# Fitting an antibody to a RelE/ParE family toxin

The target is a type II toxin-antitoxin system RelE/ParE family toxin from a Verrucomicrobiota bacterium: MRKPLVVNPEALERLASLSQASRQLCLDAIFGLVEAFGRPHVHSGLSIRKLRPSVFECRAGLDLRILFRDRPESLQVAFIGTHDEVQHELKRGKYG

The starting binder is an antibody Fv: VH: EVQLQQSGPELVQPGASVKISCKTSGYNIDEYAMHWVKQSHGKSLEWIGGILTWKLVASYKQSFKDKATLTVDKSSSTAYMELNSLTSEDSAVYYCATDGLEYWGQGTLVTVSA VL: DILLTQSPAILSVSPGERVSFSCRASQSVRLNLHWFQQRINGSPRLLIEYASQRLSGIPSRFSGSGSGTDFTLTINSVESEDIADYYCQQGFYSPSTFGSGTKLEIK

Predicted starting complex, target first:
Amino acid sequence: MRKPLVVNPEALERLASLSQASRQLCLDAIFGLVEAFGRPHVHSGLSIRKLRPSVFECRAGLDLRILFRDRPESLQVAFIGTHDEVQHELKRGKYG
Amino acid sequence: EVQLQQSGPELVQPGASVKISCKTSGYNIDEYAMHWVKQSHGKSLEWIGGILTWKLVASYKQSFKDKATLTVDKSSSTAYMELNSLTSEDSAVYYCATDGLEYWGQGTLVTVSA
Amino acid sequence: DILLTQSPAILSVSPGERVSFSCRASQSVRLNLHWFQQRINGSPRLLIEYASQRLSGIPSRFSGSGSGTDFTLTINSVESEDIADYYCQQGFYSPSTFGSGTKLEIK
């Protein structure tokens, strides 16, 4: 059984603020995670990368990254941003 | 820069096994899953399987489930694929590639002679 | 398994011409359709991800479009270095699958 997907309020706000094209890319990446995370599937375009023991990122096109956490009870989309924004977000210390 | 360096060509007898290596550099091997892809002469690409390198869990396309075995040695930053019970249908170029298929090895030619 | 059908099998064009490669999926793969170039004796090279997102270092003459089941790769002015096989690939459903390929030749 797949873990439920949770999108944090900050990530939801970012989705709402994106252009339609960028939002569609992010949504398609997020739905791809629902199908694929935790199994070794080829996810061309997602490029899932482990950053911390339970913290991962994937790509949503060239510019955007989706930061997500693999928690015991859910797969949590925590942040959406550019490469530099994700690096700054990771420094906030709440990701381990 | 990310590089995937595969072992050299193999000429093998039917029924034998071969173990292809894929040595990584320019990134930590457990950051991305590793995938393996087959290309027979004059044909398209076929995904064989992949391994979650941070978890050492492999999954295979059904047709390769009894043919291929994927492993990783984190200490040498090297992924491996072993192909068993080789037949002429296994003659192909085999590639390793990172998740997202952005970085590819140079390919390893396996030739199974009669 | 998701079947990706590429057409035509061979494209033969003059330098400077605009060419389009077609890829049709047997069911929707949404935007998870990607394009690769493979030159003779070379490894596959990812050109475009998510139907339309050109990777860094890929010439701007390459573009992609489509969603769902119908996808197109376009080279708006073919150069001799573009002689290669072109493959589409979907990564949304397991197992990931590749199209049959289209060979680009220069007349």
């Amino acid at each position: 059984m797949r873990k439920p997907l949770v999108v944090n309020p900050e990530a939801l706000e970012r989705l709402a603020s994106l252009s339609q094209a960028s939002r569609q890319l992010c949504l398609d990446a997020i739905f791809g995670l629902v199908e694929a995370f935790g199994r070794p599937h080829v996810h061309s375009g997602l490029s899932i990368r482990k950053l911390r023991p339970s913290v991962f990122e994937c790509r949503a096109g060239l510019d955007l990254r989706i930061l997500f956490r693999d928690r015991p009870e859910s797969l949590q989309v925590a942040f959406i941003g550019t490469h530099d924004e994700v690096q700054h977000e990771l420094k906030r210390g709440k990701y381990g | 820069e990310v590089q995937l360096q595969q072992s050299g060509p193999e000429l093998v007898q039917p029924g034998a096994s071969v173990k292809i290596s894929c040595k990584t550099s320019g990134y930590n091997i457990d950051e991305y899953a590793m995938h393996w892809v087959k290309q027979s002469h004059g044909k398209s690409l076929e995904w064989i399987g992949g391994i979650l390198t941070w978890k050492l869990v492999a999954s295979y396309k059904q047709s390769f489930k009894d043919k291929a075995t994927l492993t990783v040695d984190k200490s040498s930053s090297t992924a491996y694929m072993e192909l068993n019970s080789l037949t002429s249908e296994d003659s192909a170029v085999y590639y390793c590639a990172t998740d997202g298929l952005e970085y590819w090895g140079q390919g390893t030619l396996v030739t199974v002679s009669a | 398994d998701i079947l990706l059908t590429q057409s035509p099998a061979i494209l033969s064009v003059s330098p400077g011409e605009r060419v389009s490669f077609s890829c049709r999926a047997s069911q929707s793969v949404r935007l998870n359709l990607h394009w690769f170039q493979q030159r003779i004796n070379g490894s596959p090279r990812l050109l475009i991800e998510y139907a339309s997102q050109r990777l860094s270092g890929i010439p701007s003459r390459f573009s992609g479009s489509g969603s769902g089941t119908d996808f197109t790769l376009t080279i708006n002015s073919v150069e001799s270095e573009d002689i290669a096989d072109y493959y589409c690939q979907q990564g949304f459903y397991s197992p990931s699958t590749f199209g049959s390929g289209t060979k680009l030749e220069i007349k």

The site comprises a helical face from Q24 to E35, a loop from H41 to L46, and strands bearing R49, K50, F56 and R59. Numbering is sequential along each chain, and residues without a chain label belong to the target. All structures and effects described here come from computation, not experiment.

## The rim of the site

The first variant is heavy-chain L52->M/light-chain S96->T. The leucine lies against G38, R39 and P40, and the serine against V42. The variant is predicted to underperform the starting sequence, which remains the working design. No reliable pose emerges, so neither substitution can be singled out.

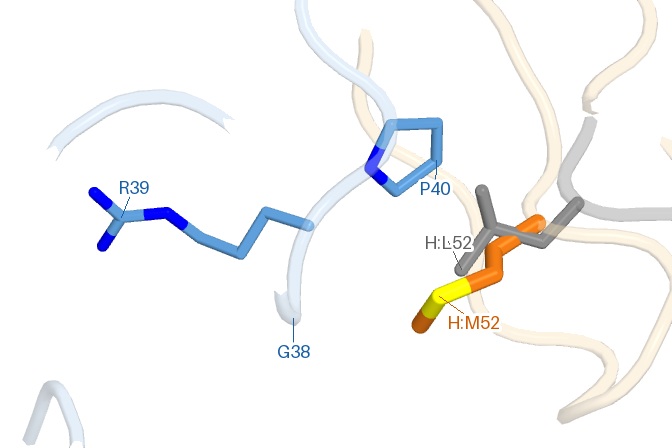
Heavy-chain L52->M near G38, R39 and P40, with the old side chain gray, the new one orange and target residues blue. The close-ups each come from a single predicted structure, whose polar contacts are dashed; the text follows the consensus of the predictions, so the two can differ.

Light-chain R30->L/Y50->A replaces a salt bridge partner of D28 and a ring resting on L25 and G45. Predicted affinity turns out about the same. The leucine finds F31, while the alanine has no lasting contact. New hydrophobic contact may offset the losses, but the pair is not retained.

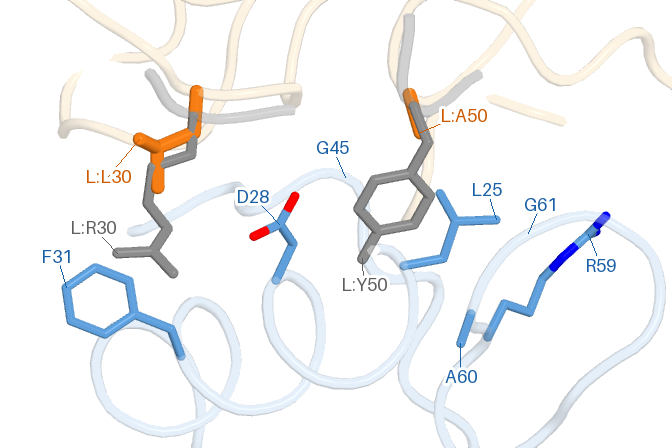
Light-chain R30->L/Y50->A with L25, D28, F31 and G45.

Light-chain R54->K alters a CDR-L2 residue that only grazes L62. One would expect this variant to bind about as tightly as the working design, which stays in place. Lysine keeps both the charge and the marginal contact.

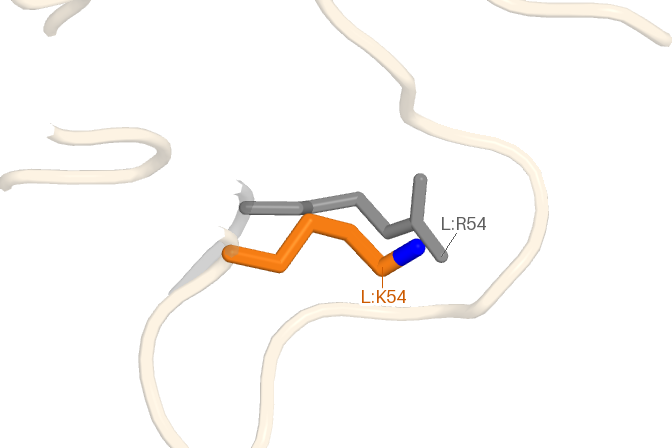
Light-chain R54->K, with no target residue near enough to be drawn.

## The central loop and its flanks

Heavy-chain A33->I/light-chain N32->L changes two CDR1 residues that lack stable target contacts. The predicted outcome is a gain, and this becomes the working design. The isoleucine reaches V42, the leucine lies against D28 and L46, and the pose shifts. Both probably bury nonpolar surface around the loop, though their contributions cannot be separated.

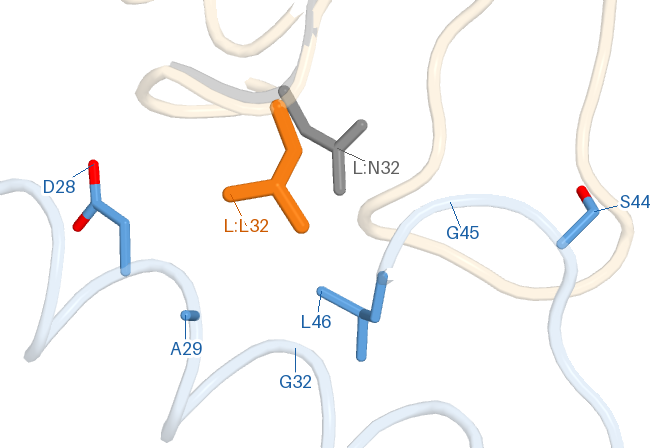
Light-chain N32->L with D28, G45 and L46.

Next comes light-chain Y50->R/Y93->T. In the shifted pose, the first tyrosine covers L25, A29 and R59 to G61 and hydrogen-bonds to the R59 backbone, while the second touches E35. The variant is predicted to underperform and is set aside. Arginine contacts only A60 and the G45 backbone, and threonine loses E35. Reduced aromatic coverage may matter, although alanine at light-chain position 50 was tolerated in the earlier pairing.

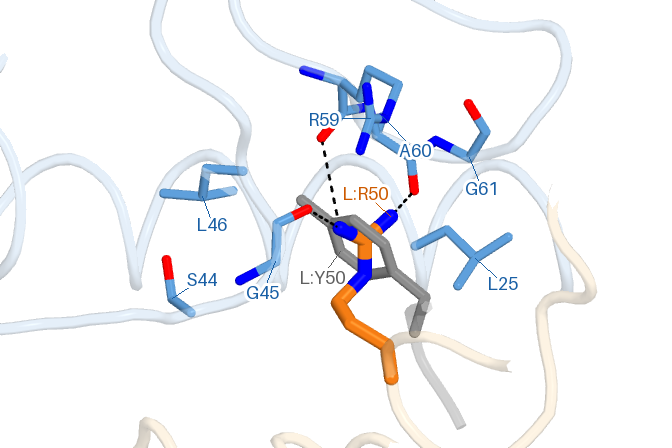
Light-chain Y50->R with L25, G45, R59 and A60.

Light-chain L55->R replaces a leucine that just brushes L62. Predicted affinity turns out lower, so the leucine stays. The arginine sits close to R59, suggesting repulsion between like charges, and the heavy chain loses contacts with V42 and S44.

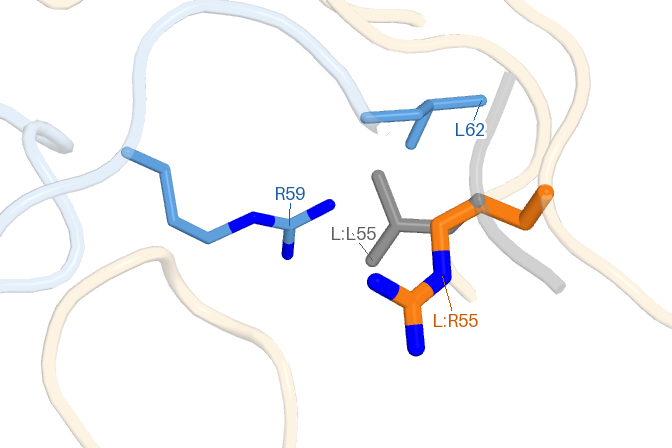
Light-chain L55->R with R59 and L62.

In heavy-chain I51->E/light-chain R54->E, the isoleucine has no regular target partner and the arginine skims L62. One would expect binding about as tight as that of the working design, which is kept. Neither glutamate adds a contact, so these positions seem too peripheral for charge to matter much.

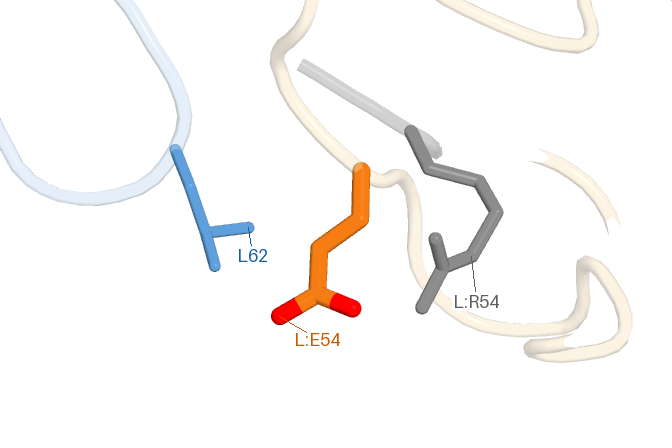
Light-chain R54->E beside L62.

## The helix and the heavy-chain contacts

Heavy-chain W54->E/light-chain R30->Y removes a tryptophan lying against F37, K50 and F56, and an arginine that touches F31 and pairs with D28. The predicted outcome is a large loss, and the variant is dropped. The complex cannot be placed reliably. Replacing an aromatic anchor with a charge is a plausible cause, but the tyrosine may contribute.

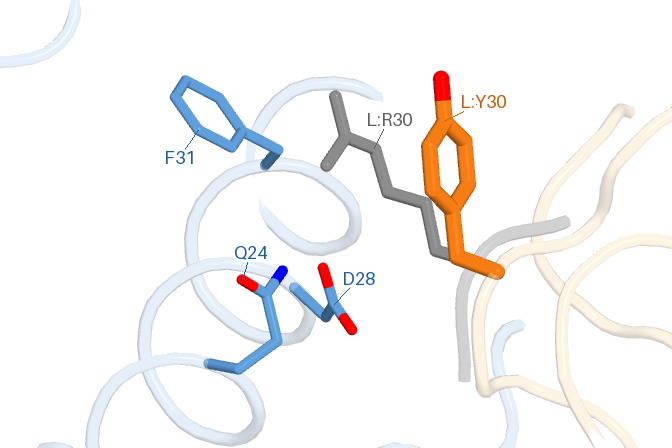
Light-chain R30->Y with Q24, D28 and F31.

Heavy-chain I33->D/light-chain L31->A changes the isoleucine on V42 and a leucine that spans Q24, L25 and D28, its backbone hydrogen-bonding to D28. The variant is predicted to underperform badly and is discarded. Its pose is uncertain, but aspartate should suit a valine neighbor poorly, and alanine offers the helix little surface.

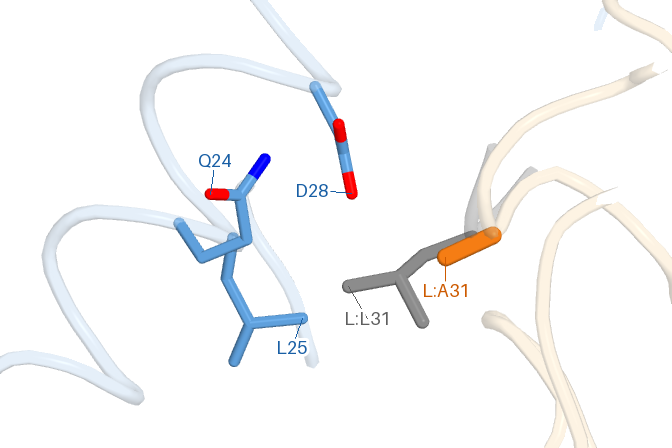
Light-chain L31->A with Q24, L25 and D28.

Heavy-chain G50->Y/light-chain S96->F puts rings in place of a glycine at the edge of V42 and a serine now hydrogen-bonded to S44. Predicted affinity turns out far lower, and neither is kept. No dependable pose is found; one or both rings may crowd the loop.

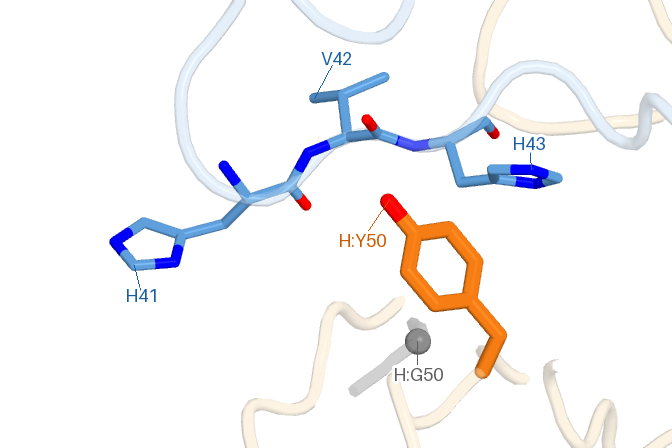
Heavy-chain G50->Y with H41, V42 and H43.

Light-chain L31->Y alone revisits the leucine on Q24, L25 and D28. One would expect this variant to bind much more weakly, so leucine remains. Tyrosine still touches Q24 and L25 but loses D28, including the backbone hydrogen bond, and heavy-chain contacts around V42 rearrange. The ring seems to fit poorly and disturb how the antibody sits.

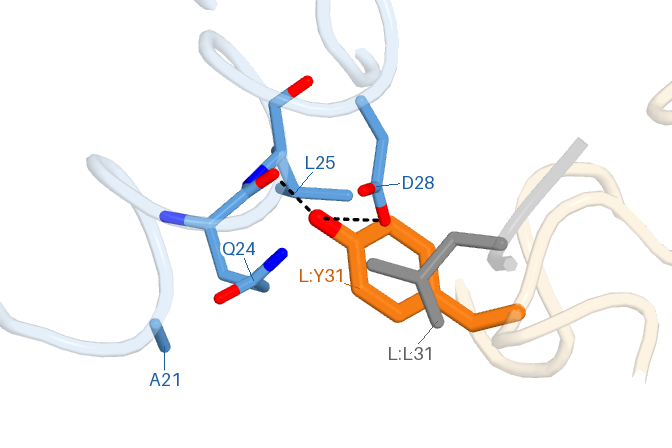
Light-chain L31->Y with A21, Q24, L25 and D28.

## The strands and the CDR3 loops

Heavy-chain E102->A removes a CDR-H3 salt bridge to R59. The predicted outcome is a gain, making this the working design. Alanine hardly reaches R59, but heavy-chain D99 takes over the salt bridge and trades backbone hydrogen bonds with S47 and I48 for one to the S47 side chain. With light-chain E49 also serving R59, the glutamate may have been one acid too many.

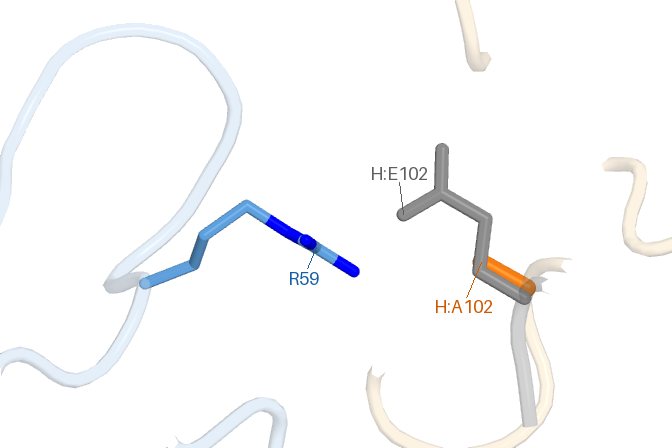
Heavy-chain E102->A beside R59.

Heavy-chain G50->K/light-chain F92->N alters a glycine now without steady contact and a phenylalanine covering F31, G32 and E35, its backbone bonded to H43. The variant is predicted to underperform by a wide margin and is dropped. Lysine reaches V42 and H43, but asparagine makes only glancing contacts, and heavy-chain packing against S44 is lost. Crowding at the loop, loss of the ring, or both could explain this.

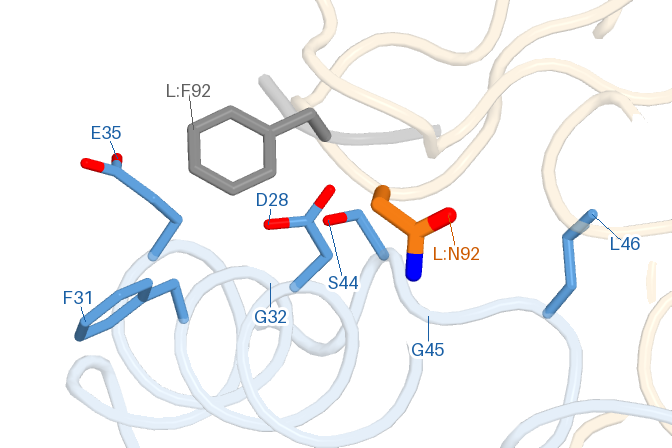
Light-chain F92->N with F31, G32, E35 and S44.

Heavy-chain M34->I/light-chain S96->T changes a methionine that does not engage the target and the serine bonded to S44. Predicted affinity turns out essentially unchanged, and the working design stands. Isoleucine also stays clear, while threonine rests against S44 without the hydrogen bond. This tolerance hints that heavy-chain L52->M hurt the first variant, though the background differs.

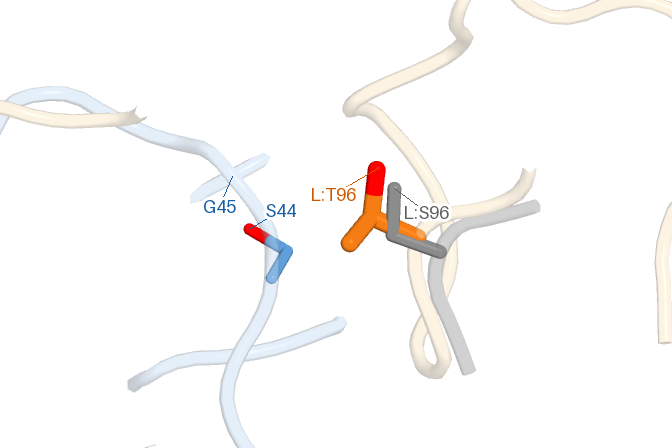
Light-chain S96->T with S44 and G45.

Heavy-chain W54->L/L101->M replaces the tryptophan on K50 and F56 and a leucine against S44. One would expect much weaker binding, and both originals stay. The new leucine keeps only K50, methionine scarcely meets S44, and the salt bridge from heavy-chain D30 to K50 disappears. Both tryptophan replacements accompany large losses, suggesting that the broad ring matters, although neither was tested alone.

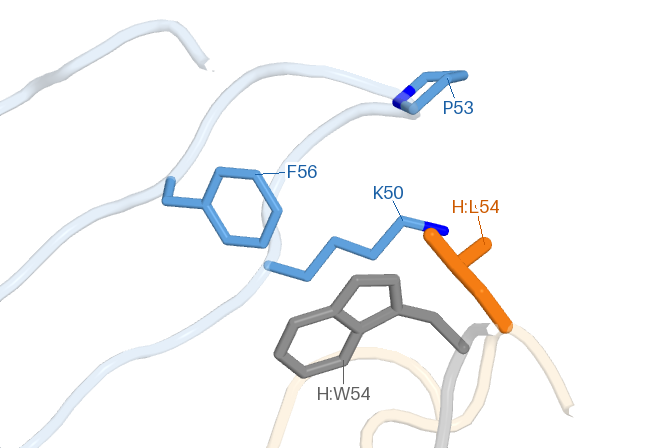
Heavy-chain W54->L with K50, P53 and F56.

Light-chain L55->I/G91->L changes two residues with only faint contacts, the leucine with L62 and the glycine with H43, G45 and L46. The predicted outcome is a wash, and the pair is not adopted. Isoleucine has no stable partner. The new leucine meets G45 and L46, but light-chain H34 loses its hydrogen bond to the G45 backbone, perhaps cancelling the benefit.

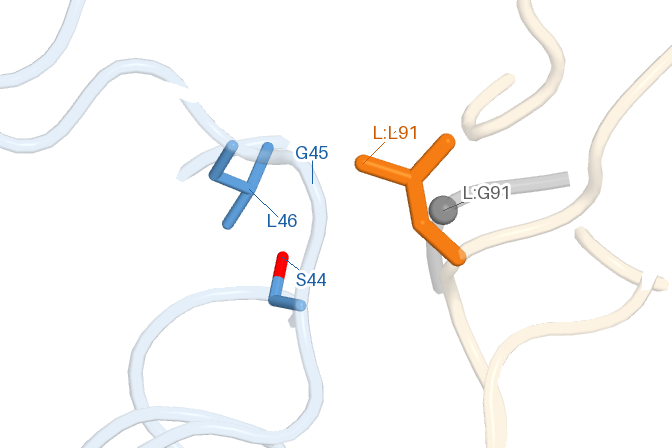
Light-chain G91->L with S44, G45 and L46.

## The whole interface

The best design carries heavy-chain A33->I/E102->A and light-chain N32->L: VH: EVQLQQSGPELVQPGASVKISCKTSGYNIDEYIMHWVKQSHGKSLEWIGGILTWKLVASYKQSFKDKATLTVDKSSSTAYMELNSLTSEDSAVYYCATDGLAYWGQGTLVTVSA VL: DILLTQSPAILSVSPGERVSFSCRASQSVRLLLHWFQQRINGSPRLLIEYASQRLSGIPSRFSGSGSGTDFTLTINSVESEDIADYYCQQGFYSPSTFGSGTKLEIK

It is predicted to bind far better than the start, with moderate confidence in the modelled interface.

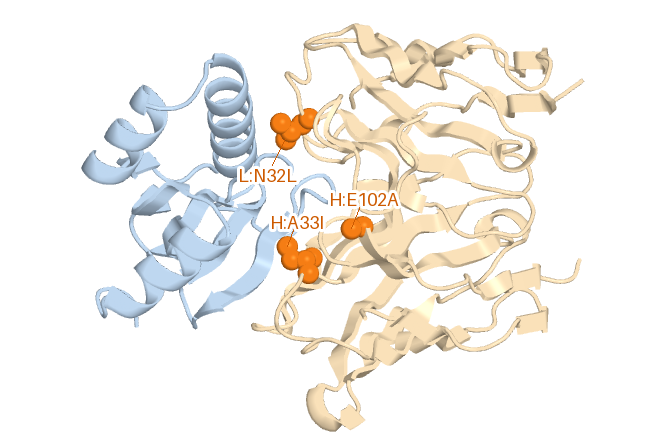
The final complex, with the target pale blue, the binder pale orange and the side chains that differ from the start as orange spheres.

On the helix, the predictions favor medium-sized aliphatic residues at light-chain L31 and L32, and probably an aromatic ring at light-chain F92. The clearest single-substitution evidence is for keeping leucine rather than tyrosine at light-chain position 31. Heavy-chain I33 belongs to the favored pair, although its V42 contact does not persist in the final model.

At the central loop, the predictions favor leaving room, with glycine at heavy-chain position 50 and serine or threonine at light-chain position 96. Variants with bulky residues there fare poorly, though always with a second substitution.

On the strands, they favor heavy-chain W54 against K50 and F56, in a model where heavy-chain D30 and E31 pair with K50 and R49. R59 appears well served by heavy-chain D99 and light-chain E49. Near it, the predictions favor alanine over another acid at heavy-chain position 102, and avoiding a positive charge at light-chain position 55.